Designing a minibinder for the cytochrome c oxidase copper chaperone

The target is the eukaryotic cytochrome c oxidase copper chaperone.

Target sequence: MAGKEPTSTKANGTEGPVLGKSGKRICCSCPTTKKARDLCVVNKGEDHCKDVIEAHKACLRSEGFTVK

Starting binder sequence: SSSKEEIVEKIIKRFKKYFEREEPELQDEDDFKEFEKDFLKILEELFKNRGVSEKEIKSYLKEMQKFFEKELKKFLKKLKKKKKN

Computed backbone of the complex, before any changes:
Amino acid sequence: MAGKEPTSTKANGTEGPVLGKSGKRICCSCPTTKKARDLCVVNKGEDHCKDVIEAHKACLRSEGFTVK
Amino acid sequence: SSSKEEIVEKIIKRFKKYFEREEPELQDEDDFKEFEKDFLKILEELFKNRGVSEKEIKSYLKEMQKFFEKELKKFLKKLKKKKKN
């Protein structure tokens, strides 16, 4: 189950990892905004990083993920 | 007391809170290991930028690896429950 099949989308109705438009899982999608969010959160604390967190969530939504 | 140590403690505390939020998005052991690898690299860079010695950085990263080892055990238990359901 080590992810040998790199494609499985929500729209296909297949069971497997949910992949974004880039073909990556949610944890690994939008690397630029993810790095900015990660750096901000560990440097300043989550409460001071709402803008970069929302930017990452917006990017994930554009990839097709359902993000709260 | 040293302000450097205070900054390191803040960073570690923020990381643990951040990890609790991100851990549910990890889907398997490979995701967990990739997250751990990326985050340890970020911590190393941050500590270097703060002037922490290489010896102290190694010690902090070892402590964080122990944290991840404990969390991986919990994560794998959650995966077994998911798989059984």

All structures and binding outcomes described here come from computation, and none has been measured.

What does E25->Y, in the binder's first helix, do to the starting design?

Prediction: Predicted affinity is about the same. The starting design has no reliable placement on the target, so there are no earlier contacts to compare. The new tyrosine only grazes target C27, and the starting design remains the parent, the best design so far.

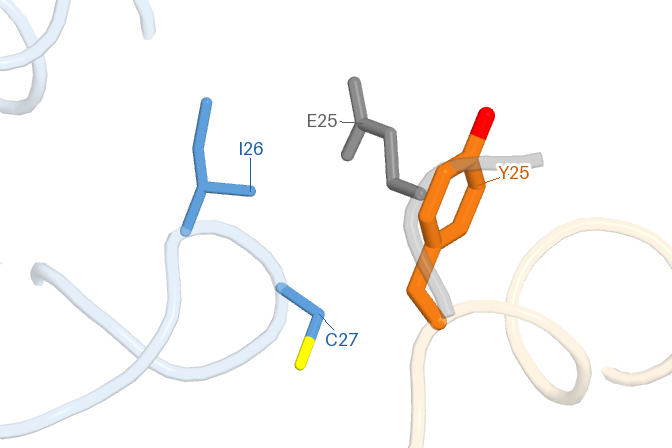
E25->Y near target I26 and C27, with the old side chain in gray, the new one in orange and target residues in blue. Only one of the repeated predictions is pictured each time, with dashes for its possible hydrogen bonds; only those that persist from model to model count as bonds in the text.

How does the binder fare with E25->K + D31->T, in its first and second helices?

Prediction: Little change in binding is expected. Both new side chains rest against target C27, but K25 also brings a positive charge near target R37, which may offset the packing. The parent stays.

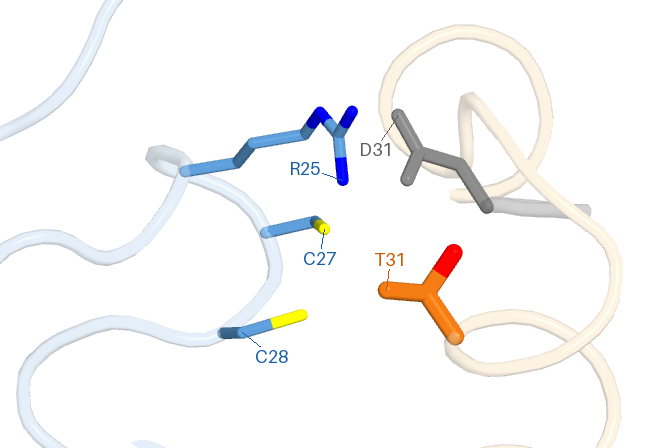
D31->T with target R25, C27 and C28.

What about F39->P in the binder's second helix?

Prediction: The candidate is modelled as no better or worse. Proline lacks the backbone NH that a helix uses for hydrogen bonding, and the binder's placement remains uncertain. The mutation is dropped.

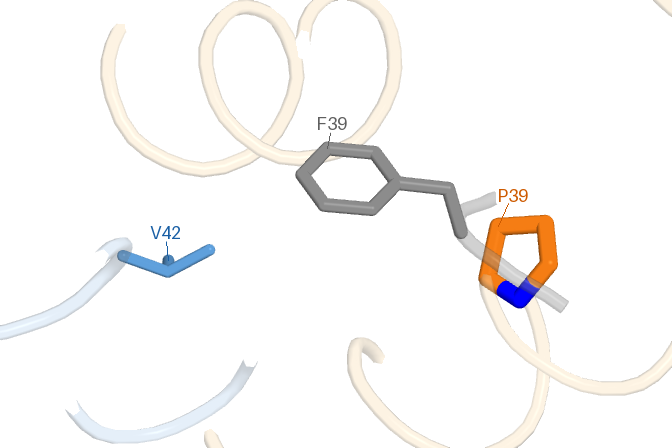
F39->P beside target V42.

What follows from E22->V + L46->H, in the binder's first and second helices?

Prediction: Predicted affinity holds level. V22 brushes target R37, while H46 lies against target V42 and N43 and hydrogen-bonds to the latter. These contacts bring no overall gain, and the parent is kept.

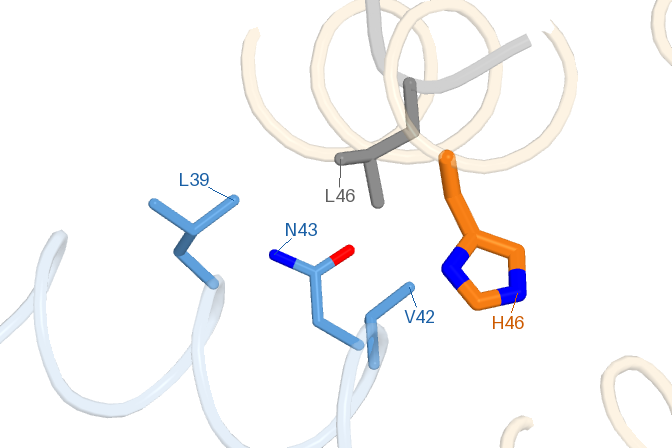
L46->H with target L39, V42 and N43.

How do R14->Q + R21->Q in the binder's first helix work alongside F39->Y in its second?

Prediction: The modelled interface is of similar quality. Q14 hydrogen-bonds to the backbone of target V42 and G45, where a target helix ends, and Q21 just reaches target E46. Y39 packs against target D38 and V42 and hydrogen-bonds to the aspartate. The contacts look plausible but do not explain the lack of gain. None of the mutations is kept.

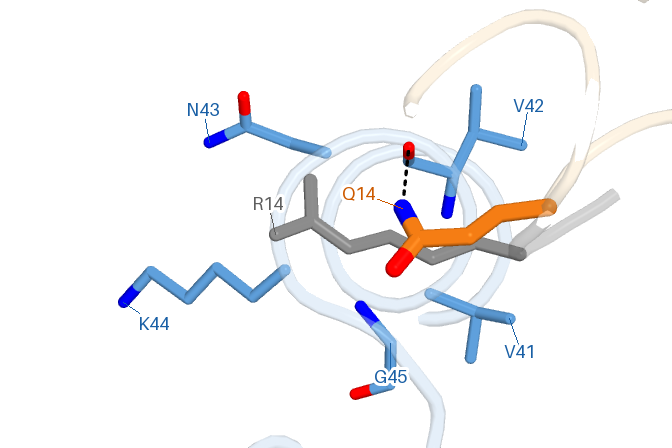
R14->Q beside target residues V41 to G45.

What happens with R14->K + L26->E, in the binder's first helix and the loop after it?

Prediction: This pair is predicted to impair binding. Position 14 stays long and positive, while the loop trades a hydrophobic residue for an acid. Neither parent nor candidate has a dependable placement, so contacts cannot explain the decline. The parent stays.

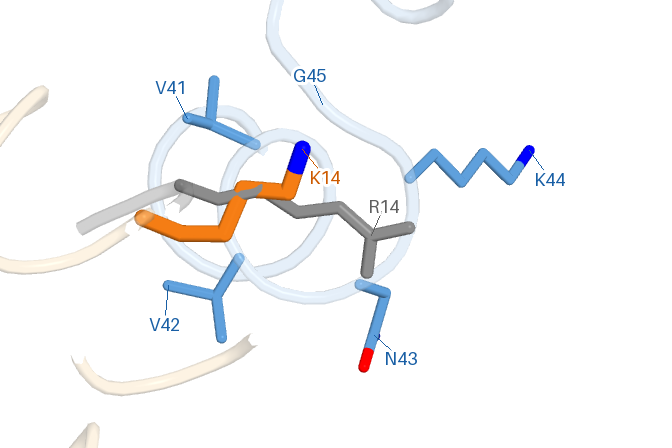
R14->K beside target residues V41 to G45.

What is the effect of R14->N + F39->M, in the binder's first and second helices?

Prediction: Predicted affinity is much higher, and the candidate becomes the parent. N14 hydrogen-bonds to the backbone of target V42 and packs against V42 and G45, while M39 leans on target D38. Helix ends expose backbone carbonyls, which a short amide may suit. Glutamine also reached this backbone without a gain, so length or the accompanying mutations may matter, and neither mutation here can take sole credit.

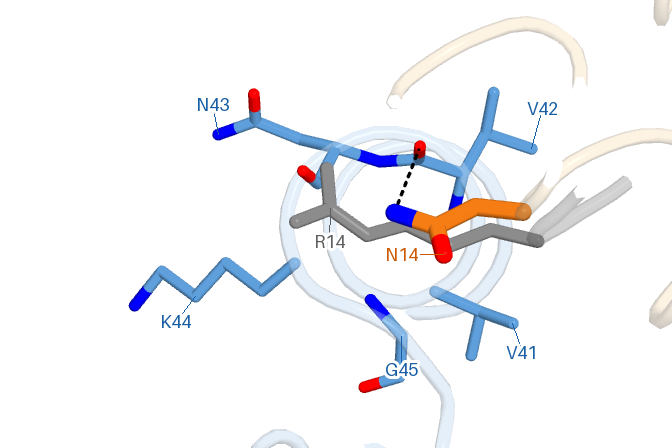
R14->N beside target residues V41 to G45.

Where do N14->L + R21->L, both in the binder's first helix, lead?

Prediction: The modelled interface deteriorates. Leucine cannot make the side-chain hydrogen bond of N14 and packs against target D38 and V41 instead. Position 21 loses its salt bridge with target E46 and has no lasting contact. The binder shifts, separating its Y18 from target V41, its E22 from target R37 and its I42 from target V42. The polar links probably help hold it in register. Both mutations are discarded.

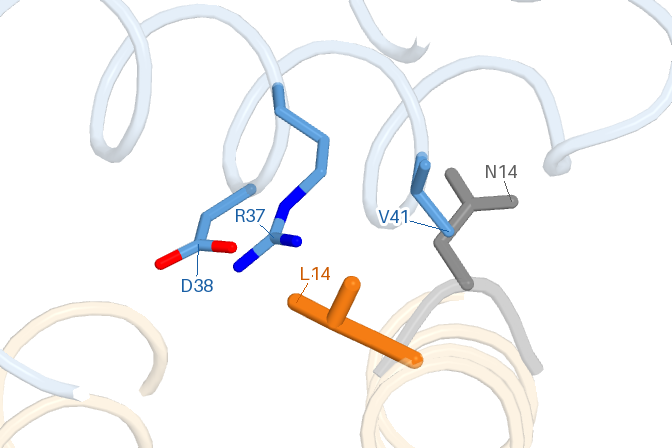
N14->L with target R37, D38 and V41, the old binder overlaid on the new pose.

How does the parent respond to F15->Y + Q27->H, in its first helix and the following loop?

Prediction: Weaker binding is predicted. Y15 packs against target V42, which phenylalanine only skimmed, but H27 gives up the glutamine's contact with target P17. The loop's loss may outweigh the added packing, although the two effects are not separated. The parent is retained.

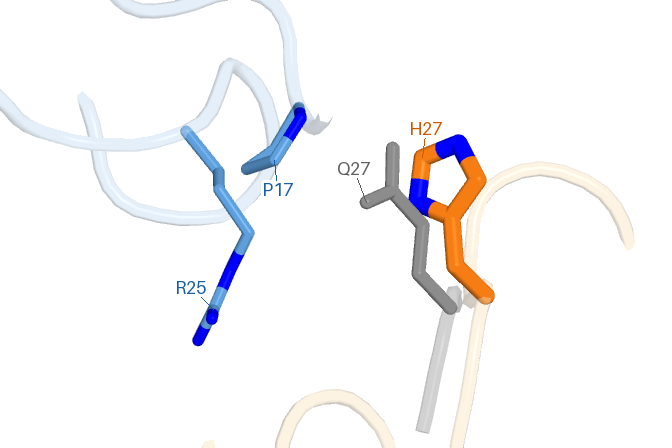
Q27->H with target P17 and R25.

What comes of Y18->L in the binder's first helix, combined with D30->R + L46->A in its second?

Prediction: The combination is predicted to improve binding and becomes the parent. L18 keeps the tyrosine's packing against target D38 and V41 but loses its hydrogen bonds to target R37 and D38. R30 approaches the like-charged target R25, where aspartate had no stable contact. A46 only grazes target L39, V42 and N43, which leucine packed against.

Elsewhere, binder I42 gains contact with target K35, binder R50 moves its hydrogen bond to the backbone of target N43, and binder D38 loses a salt bridge with target K34. Smaller side chains might let the helices settle better, but the contacts do not readily explain the gain.

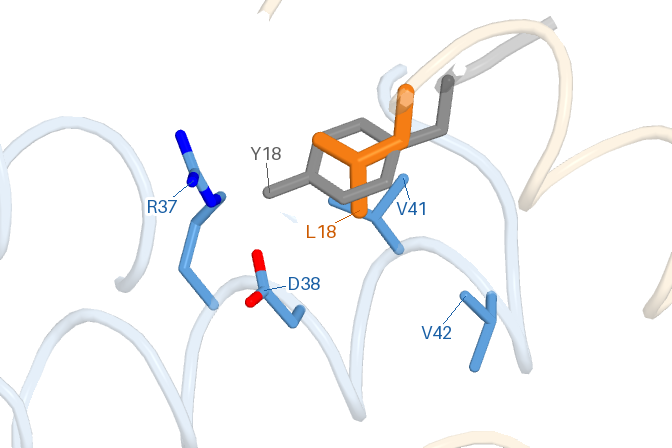
Y18->L with target R37, D38, V41 and V42.

What do I11->K + F47->L do in the binder's first and second helices?

Prediction: Expected affinity is essentially unchanged. K11 exchanges packing against target V42 for a hydrogen bond to target N43, and position 47 has no regular target contact with either side chain. Binder M39 leaves target D38, and binder R50 loses its bond to the target N43 backbone. Gains and losses seem to balance, and the parent stays.

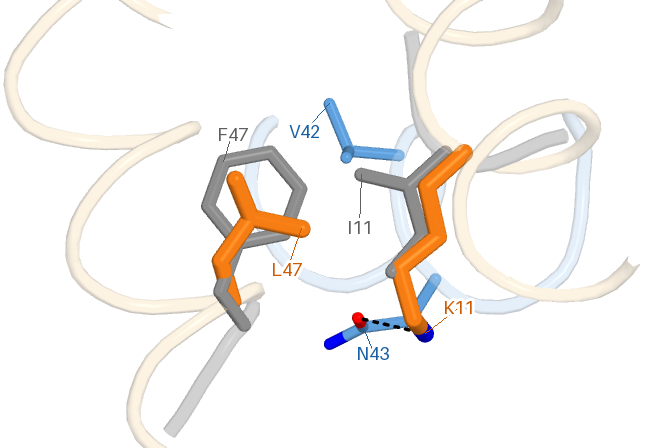
I11->K + F47->L, shown with target V42 and N43.

How does a candidate with L18->E + D31->L, in the binder's first and second helices, compare?

Prediction: Its predicted affinity is lower. E18 forms a salt bridge with target R37 but abandons the packing against target D38 and V41. L31 loses the aspartate's salt bridge with target R25 and its contact with target C27, barely reaching R25.

The binder shifts. Its N14 trades the target V42 backbone for target D38 and its R21 stops packing against target E46, while its K10 meets target V42 and its K17 pairs with target E46. The new charge pairs apparently cannot replace the earlier fit, and neither mutation is kept.

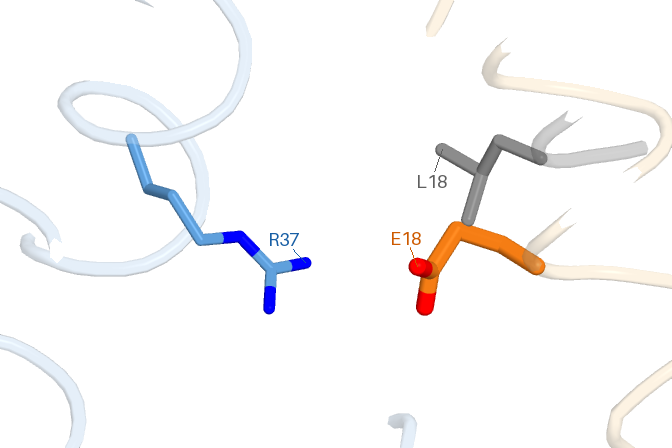
L18->E with target R37, the old binder overlaid on the new pose.

What about L26->F in the loop between the binder's first two helices?

Prediction: No real difference in binding is predicted. Leucine rests against target C27, whereas the larger phenylalanine makes no persistent contact. That contact therefore seems to contribute little. The parent keeps L26.

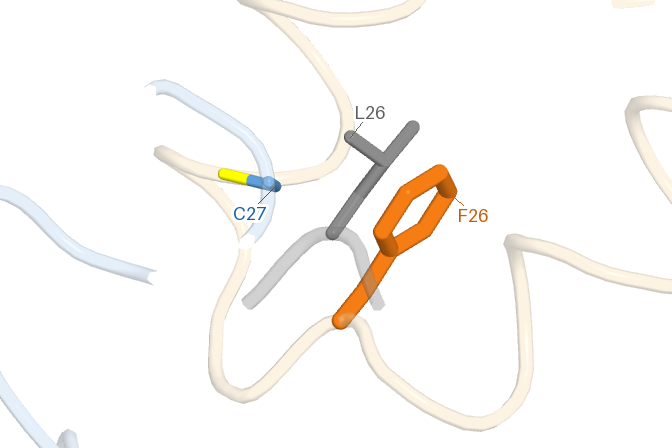
L26->F near target C27.

What results from F15->I + E25->Y, both in the binder's first helix?

Prediction: The modelled interface improves, making this candidate the parent. I15 packs against target V42 where phenylalanine only grazed it, and Y25 lies against target I26 as glutamate did. Binder N14 adds a hydrogen bond to the target V41 backbone, binder E22 packs against target R37, and binder D38 regains its salt bridge with target K34. Binder I42 leaves target K35, and binder R50 loses its bond to the target N43 backbone.

A compact, branched side chain may seat well against the valine. E25->Y alone made no difference earlier, but that was in a binder without a settled placement, so the credit cannot be divided.

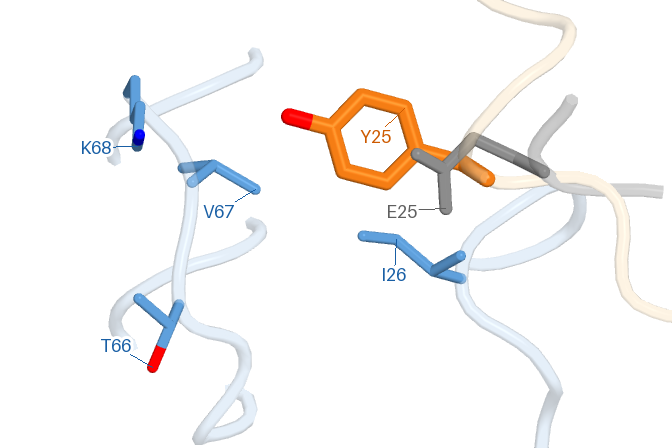
E25->Y with target I26, T66, V67 and K68.

What happens in the binder's first helix with N14->M + I15->M?

Prediction: Binding is expected to weaken. M14 packs against target V42 and G45 but cannot make the asparagine's hydrogen bonds to the backbone of target V41 and V42. M15 only skims V42. The binder shifts, and its Q27 loses target P17 and the target V18 backbone. New contact between binder E45 and target L39, and relief of the repulsion between the two chains' D38 residues, apparently do not compensate. As with leucine, the missing amide at 14 is a likely cause. The parent stays.

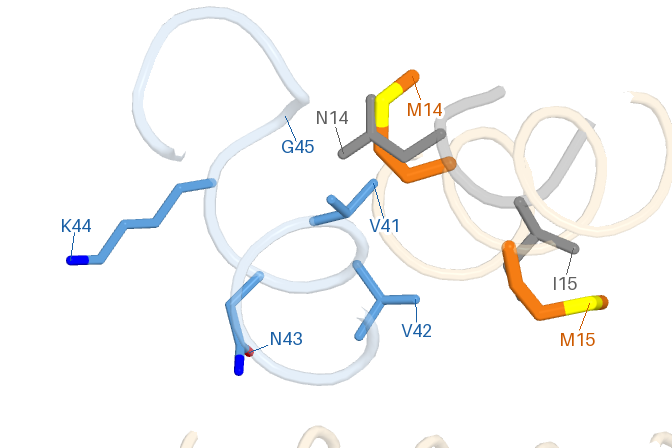
N14->M + I15->M beside target residues V41 to G45.

What is the effect of M39->K in the binder's second helix?

Prediction: Predicted affinity stays about level. Lysine keeps the packing against target D38 and adds a salt bridge to it, but also approaches the positive target R37. Binder I11 gains contact with target V42, and binder D28 and E45 pair with target R25 and K35 respectively. Binder L18 loses target V41, and binder R50 loses its bond to target N43. These changes may cancel, and M39 is retained.

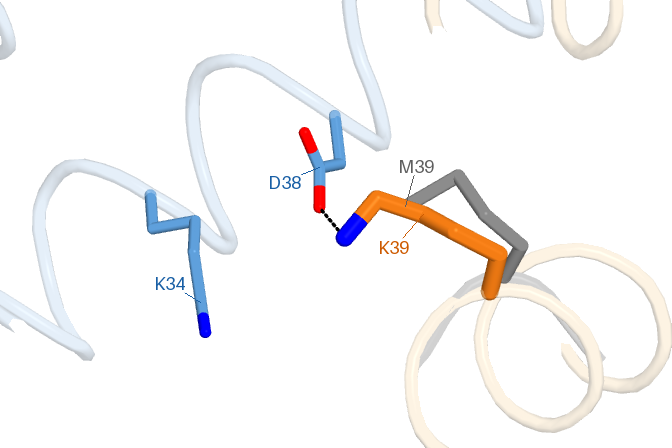
M39->K with target K34 and D38, the old binder overlaid on the new pose.

How does E22->Q in the binder's first helix play out?

Prediction: Predicted affinity is higher, and the candidate becomes the parent. Glutamine keeps the packing against target R37 but gives up the salt bridge. As the only mutation, it accounts for the gain, though the contacts do not show why. One possibility is that a neutral amide costs less to remove from water than a carboxylate.

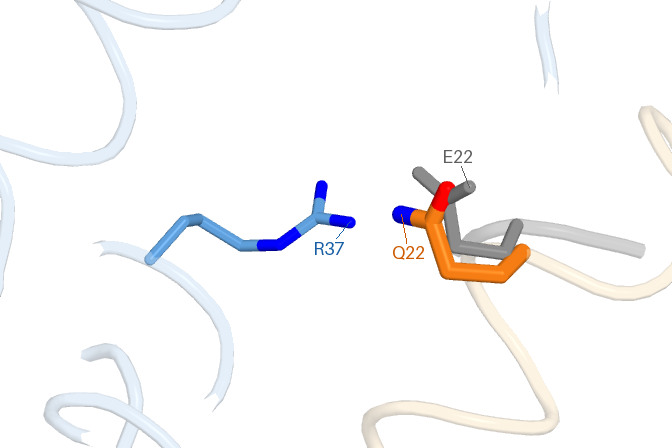
E22->Q with target R37.

What does E6->R, near the start of the binder's first helix, change?

Prediction: The modelled interface is much the same. Neither side chain keeps contact with the target, which probably explains why reversing the charge matters so little. The parent stays.

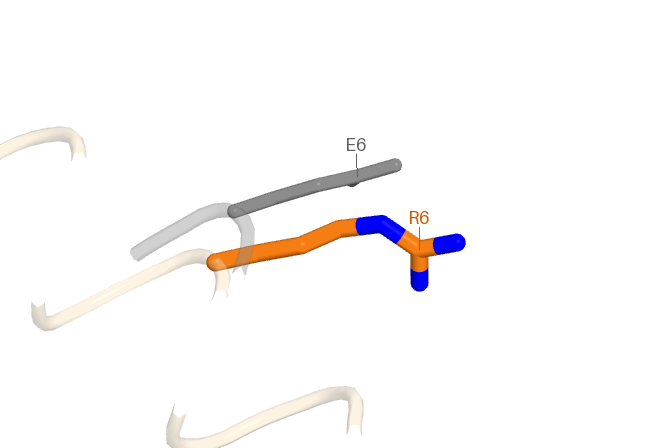
E6->R, with no target residue near enough to be drawn.

The best design overall carries R14->N + F15->I + Y18->L + E22->Q + E25->Y + D30->R + F39->M + L46->A. Its predicted binding is far better than that of the starting design, and its interface is modelled with confidence.

Final binder sequence: SSSKEEIVEKIIKNIKKLFERQEPYLQDERDFKEFEKDMLKILEEAFKNRGVSEKEIKSYLKEMQKFFEKELKKFLKKLKKKKKN

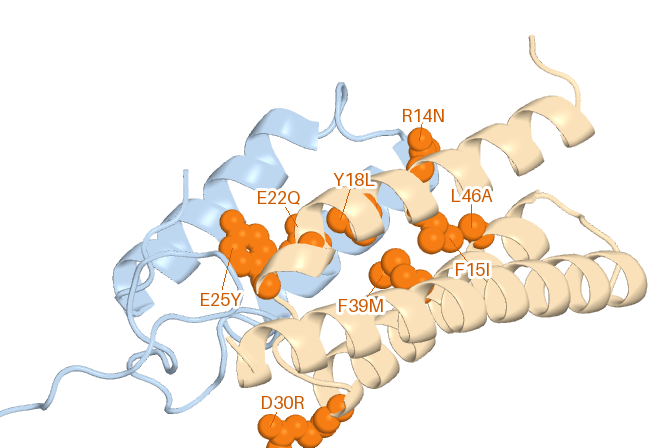
The final complex, with the target in pale blue, the binder in pale orange and side chains that differ from the start as orange spheres.

What does this target want from a binder?

The predictions favor a binder that covers the target helix around R37, D38, V41 and V42 and hydrogen-bonds to the backbone at its end. On the binder, that means asparagine at 14, compact hydrophobic residues at 15 and 18, and neutral glutamine at 22 against target R37. Binder M39 and I42 add packing from the second helix, although lysine does about as well at 39. Around this core, binder R21 pairs with target E46, D31 with target R25 and D38 with target K34, while binder R50 hydrogen-bonds to target N43 and Y25 rests on target I26. Most of these preferences are inferred from combined mutations or from contacts alone, with Q22 the only gain shown in isolation.

The predictions disfavor candidates that put a hydrophobic residue at binder position 14, an acid at 18, or leucine in place of the charged residues at 21 and 31, though each of these was tried with another mutation. An extra salt bridge is no guarantee of higher predicted affinity, especially when it displaces packing on the target's valines.